The target is the RNase P Rpr2/Rpp21 subunit domain containing protein from Theileria.

Target sequence: MSAEIDFDNLDSIFTFKSKKYNKPSEKNKFGQRVCFLLKSAQFFSTSNPNLSRFYIKELVEVCEKHLIRLSPKVKRKFCKGCYTYFVQGLNSHTTEPPDPVNNSDTNRSKTVKGNLAFLTCLMCTRTRAYPYKT

Starting binder: MTEDLTDIEYIFLIPNLLFRLLDEDDEEVSEKILKKILEIADETENGKISEAILKLLKKIQSRSKIDFEDIFRAAFRMVDEAFEINQ

This is the structural model for those sequences.
């Protein structure tokens, strides 16, 4: 799984919930703001975690106001409960369970359903599952 | 937000407030945001604010129009410079 966000590809970061807002100018406008908030949260994630959480909370509020859907890769970078920006091995823990029963599908499903990983925020103990890939 | 931010933490608030300002329709709220931006700029030493941010602040003081492209360029320049210093 890629741990890096591609800030040069806005479609990999977010989409609008409504197609009528899918104008290039709106995508660029909000893309720049979303990227700034993510980079700021990342920059302060270890030196000032409270400020980092402030930028993530701001990001969530902007997305709710303007009906923006963040990609799963981006949503896995922070805790939805306390807005902590995850720094691998410091404030989050990923647990890979044993191979699930459904992982025997030889056709490698067109969806990523074979393996699940669990991401736990060590600050608030929230856990979420996501598709695991090698 | 706390009042005891370091200078770099303080100046990162400026681009965020500028984005909020462009997104705000309420004139009274807009004036409060503008006042806060100017307070932060006044409390920050000149050598610590990038040229791109200073240009935006001059446009604000002269009531010139600001668009998202100006904010984006200034904000990302500031972030990139901050990462360079911390390396």

All structures here are predicted, and each outcome comes from comparing computed interfaces rather than from measurement.

Could mutating the binder's serine 64 to glycine boost its affinity for the target?

No, it is predicted to reduce binding, so the starting design remains the running best. This loop position has no lasting contact with the target before or after, so the contacts do not explain the decline. Glycine may make the loop too flexible.

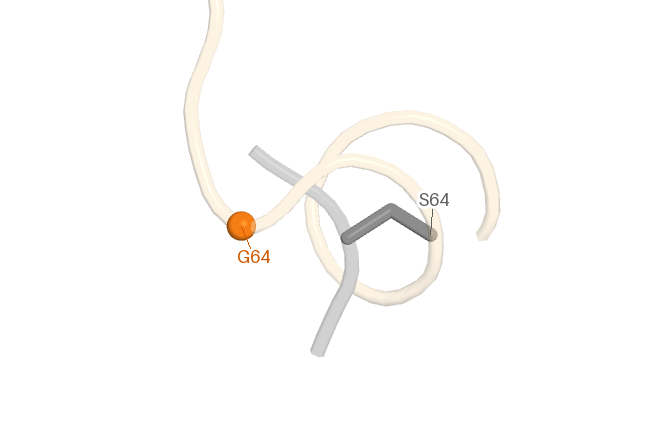
Binder serine 64 to glycine, with the old side chain gray and the new orange; target residues, blue in other close-ups, are too distant to appear. In every panel, a dashed line is a polar contact in that particular model; the text goes by what most predictions agree on, which may be fewer bonds.

Would passing over leucine 5 to phenylalanine with asparagine 16 to glycine mean missing a better binder?

No, predicted binding falls sharply, and the pair is dropped. Binder Leu5, in a loop, only grazes target Asn48, while Asn16 in helix 1 rests against target Tyr55 and Glu58. The variant cannot be placed reliably on the target. Glycine removes a contacting side chain and may loosen the helix, but either mutation could be responsible.

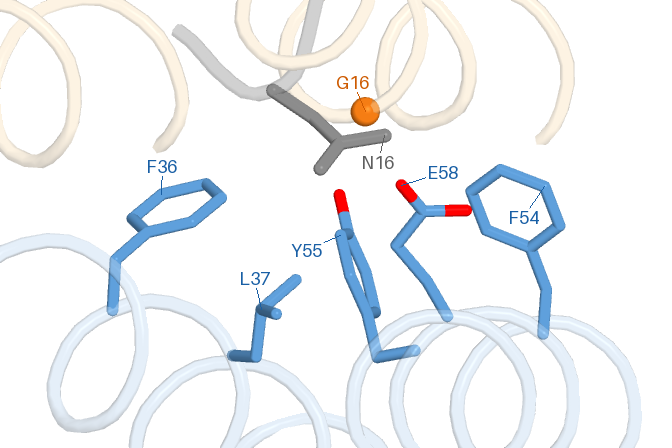
Binder asparagine 16 to glycine, near target Phe36, Tyr55 and Glu58.

Is glutamate 9 to alanine likely to make the binder stickier?

No, it is predicted to be far less sticky, so Glu9 stays. This helix 1 residue lies against target Phe44, Asn48 and Leu51 and hydrogen-bonds to Asn48. With alanine, no dependable complex emerges, suggesting that glutamate's reach, its polar tip or both help anchor the helix.

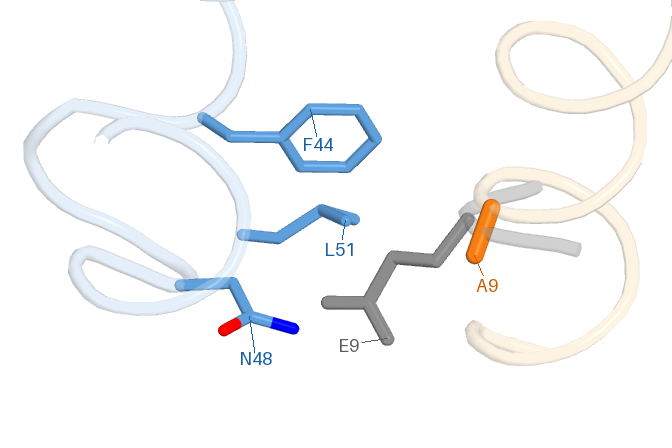
Binder glutamate 9 to alanine, beside target Phe44, Asn48 and Leu51.

True or false: phenylalanine 12 to valine would cost the binder some of its binding.

True, the predicted loss is large, and valine is rejected. Binder Phe12, in helix 1, nestles against target Ser40, Phe43 and Phe44, with a backbone hydrogen bond to Tyr55. The variant has no clear binding position. Short, branched valine probably cannot cover this aromatic patch.

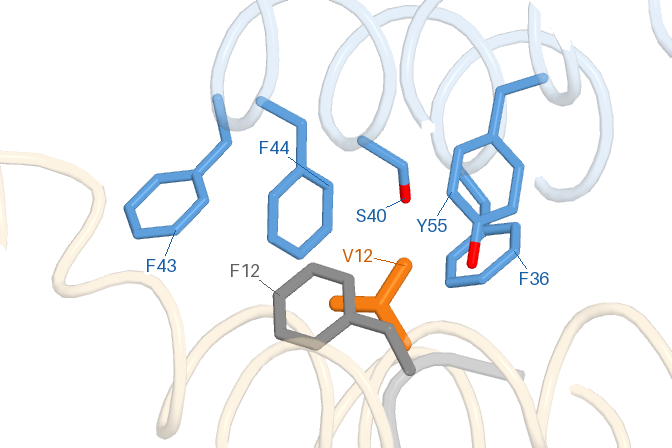
Binder phenylalanine 12 to valine, among target Ser40, Phe43, Phe44 and Tyr55.

Could methionine 1 to phenylalanine with phenylalanine 83 to histidine boost the binder's affinity?

No, computed binding is much weaker, and neither is kept. The binder's terminal Met1 touches target Leu51 and Phe54, while its Phe83, in helix 4, meets target Phe43. The variant no longer docks convincingly. A rigid ring may fit less well than flexible methionine, or histidine may suit its neighbor poorly; this step cannot separate the two.

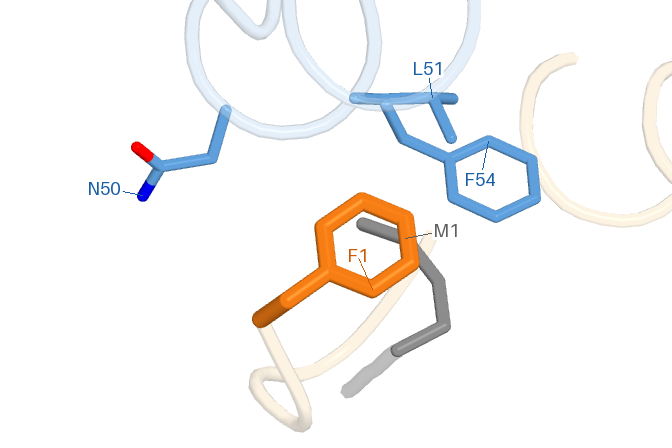
Binder methionine 1 to phenylalanine, overlaid on the earlier pose near target Asn50, Leu51 and Phe54.

Would skipping leucine 13 to valine with phenylalanine 83 to alanine mean missing a better binder?

No, modelled binding declines, and the starting design stands. In helix 1, binder Leu13 brushes target Leu51, Phe54 and Tyr55, whereas valine brushes only Tyr55. Binder Ala83 hardly reaches target Phe43, which the old ring leans on. Both mutations trim hydrophobic contact, so either may contribute.

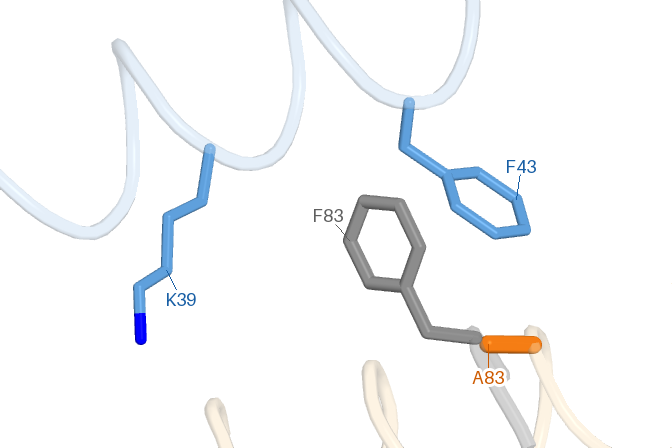
Binder phenylalanine 83 to alanine, beside target Lys39 and Phe43.

Is phenylalanine 76 to leucine with phenylalanine 83 to lysine likely to make the binder stickier?

Yes, it is predicted to be stickier and becomes the running best. Binder Phe76 sits against target Cys35 and Phe36, whereas Leu76 meets target Lys39. Binder Lys83 keeps the contact with target Phe43, plausibly through its long hydrocarbon stem.

Elsewhere in helix 4, binder Phe68 gains target Arg33 and binder Phe72 gains target Cys35, while binder Val79 loses target Phe36. The helix may settle into a better fit, though neither mutation can be credited alone.

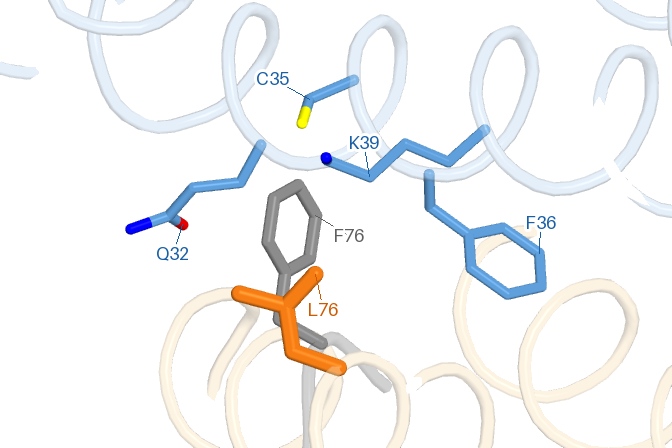
Binder phenylalanine 76 to leucine, with target Gln32, Cys35, Phe36 and Lys39.

True or false: phenylalanine 12 to valine with asparagine 16 to arginine would cost the binder some binding.

True, predicted binding drops steeply, and the running best is unchanged. No reliable complex replaces the contacts of binder Phe12 with target Ser40, Phe43 and Phe44, or of binder Asn16 with target Tyr55 and Glu58. Valine is already damaging alone in the starting design, so this step says little about arginine.

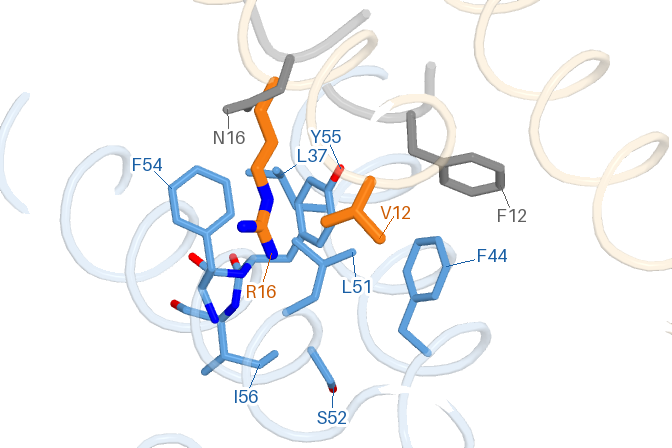
Binder phenylalanine 12 to valine and asparagine 16 to arginine, overlaid on the earlier pose near target Phe44, Leu51 and Tyr55.

Could arginine 20 to tyrosine with valine 79 to isoleucine strengthen the binder's hold?

No, the computed hold weakens, and both are set aside. Binder Arg20, in helix 1, forms a salt bridge with target Glu58. Tyrosine substitutes a hydrogen bond and lies against target Arg33 and Glu58. In helix 4, binder Val79 skims target Phe43, while isoleucine meets target Phe36.

Binder Asn16 and Phe72 also gain target Phe36, but Asn16 loses target Glu58 and binder Phe68 loses target Arg33. The lost charge pairing may outweigh the added packing, although the two mutations are not separated.

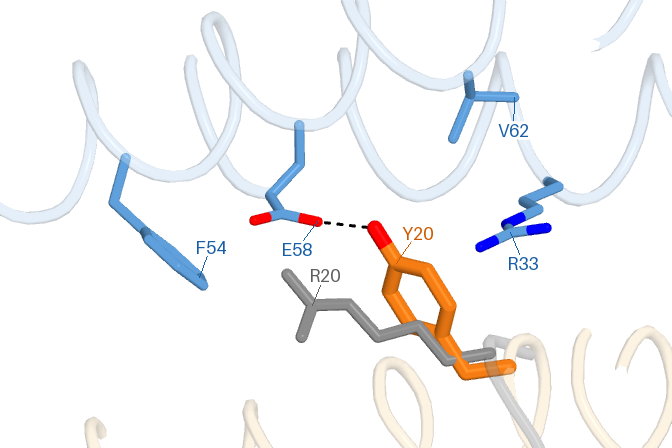
Binder arginine 20 to tyrosine, near target Arg33, Phe54, Glu58 and Val62.

Would leaving out alanine 82 to glutamine mean missing a better binder?

No, binding is predicted to be far worse, so alanine stays. Binder Ala82, in helix 4, touches target Phe43, but glutamine finds no stable partner. Along the helix, binder Leu76 loses target Lys39, binder Phe72 trades target Cys35 for Phe36 and Lys39, and binder Phe68 gains target Gln32. The longer, polar side chain seems to shift how the helix sits.

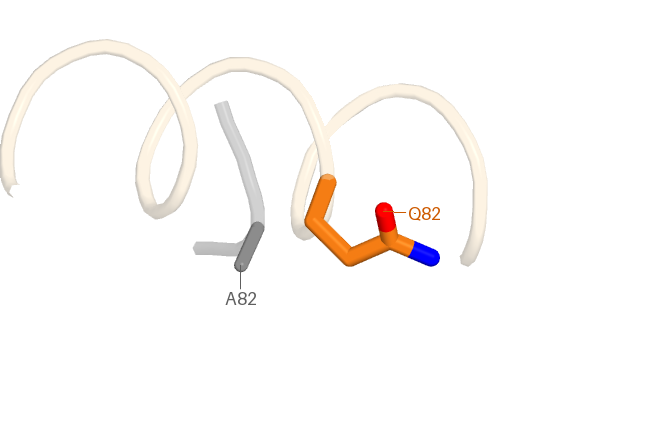
Binder alanine 82 to glutamine, with the old binder overlaid on the new pose and no target residue near enough to show.

Is phenylalanine 12 to tryptophan with asparagine 16 to aspartate likely to make the binder stickier?

No, it is modelled as far less sticky, and the pair is not kept. The variant lacks a trustworthy bound position. Tryptophan enlarges the ring facing target Ser40, Phe43 and Phe44, while aspartate puts a negative charge beside target Glu58. Crowding and repulsion are both conceivable from this step alone.

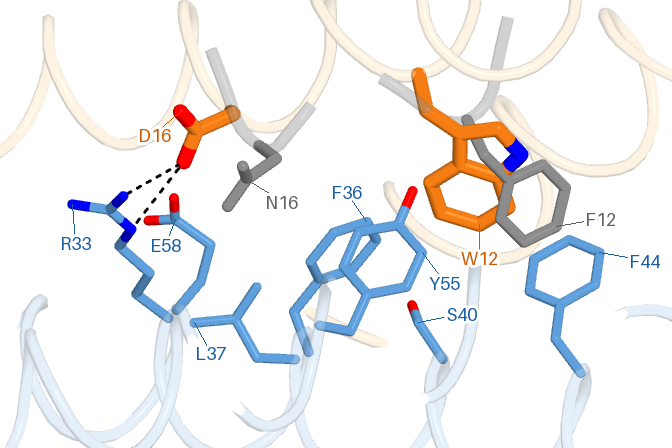
Binder phenylalanine 12 to tryptophan and asparagine 16 to aspartate, with target Phe36, Ser40, Phe44, Tyr55 and Glu58.

True or false: phenylalanine 12 to lysine with arginine 20 to asparagine would cost the binder some binding.

True, the expected cost is heavy, and both are discarded. Lysine brings a charge to the patch around target Phe43 and Phe44, and neutral asparagine cannot keep the salt bridge to target Glu58. Either could explain why no convincing complex forms.

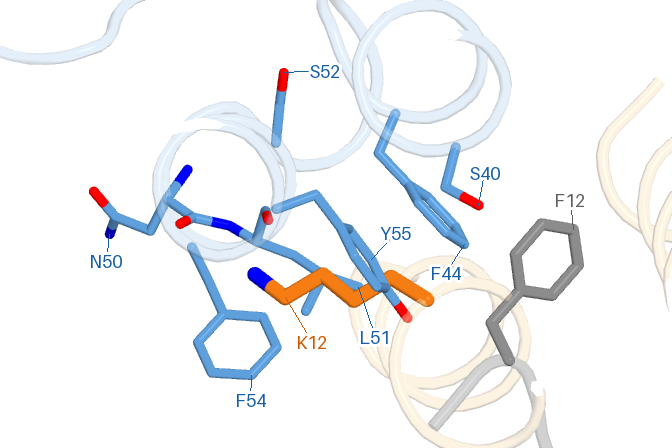
Binder phenylalanine 12 to lysine, overlaid on the earlier pose near target Ser40, Phe44 and Tyr55.

Could phenylalanine 12 to tryptophan alone boost the binder's affinity?

Yes, predicted binding improves, making this the running best. Binder Trp12 keeps the contacts with target Ser40, Phe43 and Phe44 and the backbone hydrogen bond to Tyr55. It also spreads onto target Phe36 and Tyr55 and hydrogen-bonds to Ser40, while binder Asn16 and Phe72 gain target Phe36.

The larger ring, with its NH group, appears to suit an aromatic patch containing a serine. This also points to aspartate 16 as the harmful half of the earlier tryptophan pair.

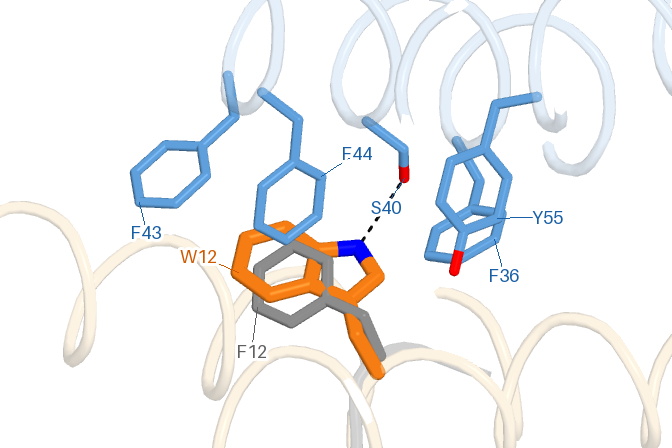
Binder phenylalanine 12 to tryptophan, among target Phe36, Ser40, Phe43, Phe44 and Tyr55.

Would passing over asparagine 16 to arginine mean missing a better binder?

No, computed binding is much poorer, so Asn16 remains. It fits against target Phe36, Tyr55 and Glu58, whereas the arginine variant cannot be docked with confidence. Although arginine could in principle pair with target Glu58, it is probably too bulky for this space.

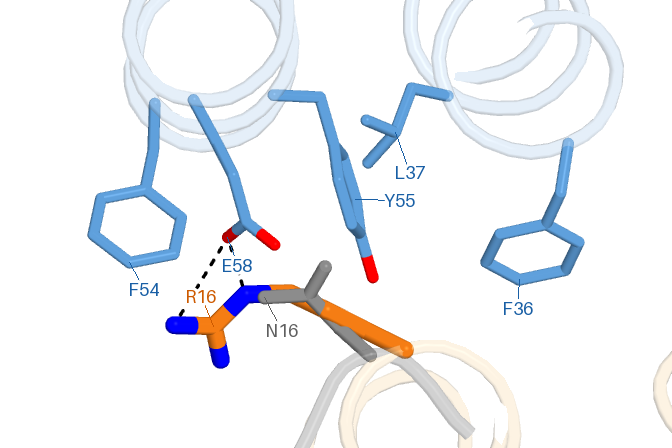
Binder asparagine 16 to arginine, near target Phe36, Tyr55 and Glu58.

With Trp12 in place, is alanine 82 to glutamine likely to make the binder stickier?

No, it is again predicted to be far less sticky and is rejected. Binder Ala82 now only grazes target Phe43, and glutamine makes no lasting contact. Binder Phe68, Phe72 and Leu76 lose target Arg33, Cys35 and Lys39, respectively. The harm therefore seems to come from unsettling helix 4 more than from losing alanine's own contact.

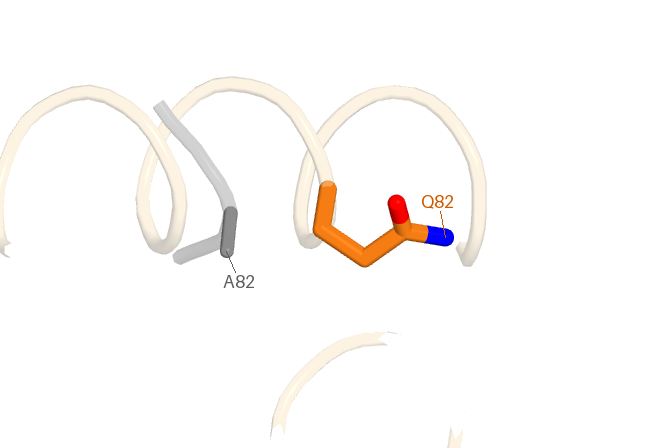
Binder alanine 82 to glutamine, with the old binder laid onto the new pose and no target residue within drawing range.

True or false: asparagine 16 to arginine with phenylalanine 72 to alanine would cost the binder some binding.

True, the modelled loss is large, and neither is carried forward. Binder Asn16 contacts target Phe36, Tyr55 and Glu58, and binder Phe72 covers target Gln32, Cys35 and Phe36. The variant has no dependable placement. Arginine alone does the same, so the cost of removing the ring is unknown.

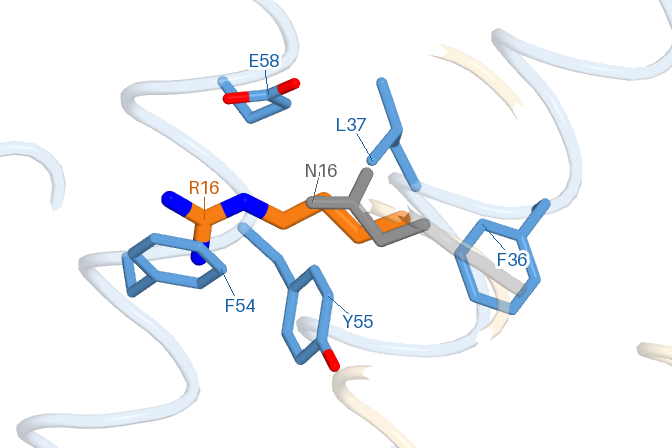
Binder asparagine 16 to arginine, overlaid on the earlier pose beside target Phe36, Tyr55 and Glu58.

Which design comes out best overall?

It carries phenylalanine 12 to tryptophan, phenylalanine 76 to leucine and phenylalanine 83 to lysine. Its interface is modelled with confidence, and its predicted binding is far better than the starting design's.

Final binder: MTEDLTDIEYIWLIPNLLFRLLDEDDEEVSEKILKKILEIADETENGKISEAILKLLKKIQSRSKIDFEDIFRAALRMVDEAKEINQ

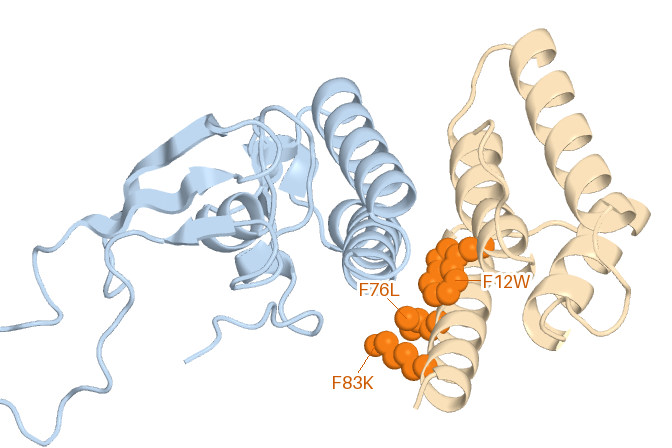
The final complex, with the target pale blue, the binder pale orange and the mutated side chains as orange spheres.

What does this target want from a binder?

The predictions favor two helices covering the target's aromatic surface of Phe36, Phe43, Phe44 and Tyr55. On binder helix 1, they favor a large aromatic at position 12, preferably tryptophan, glutamate at 9 to reach target Asn48, and compact, neutral asparagine at 16. Binder Arg20 pairs with target Glu58. Binder Pro15 and Phe19 cover target Phe36, and binder Asp23 pairs with target Arg33 and Lys65, though no step tests those three positions.

On binder helix 4, the favored design lays Phe68 and Phe72 along the target's stretch from Lys29 to Phe36, keeps a small alanine at 82, and combines Leu76 and Lys83 against target Lys39 and Phe43.

The predictions argue against shrinking binder position 9 or 12, placing arginine or aspartate at 16, or putting glutamine at 82. More tentatively, they also disfavor giving up the salt bridge at binder position 20.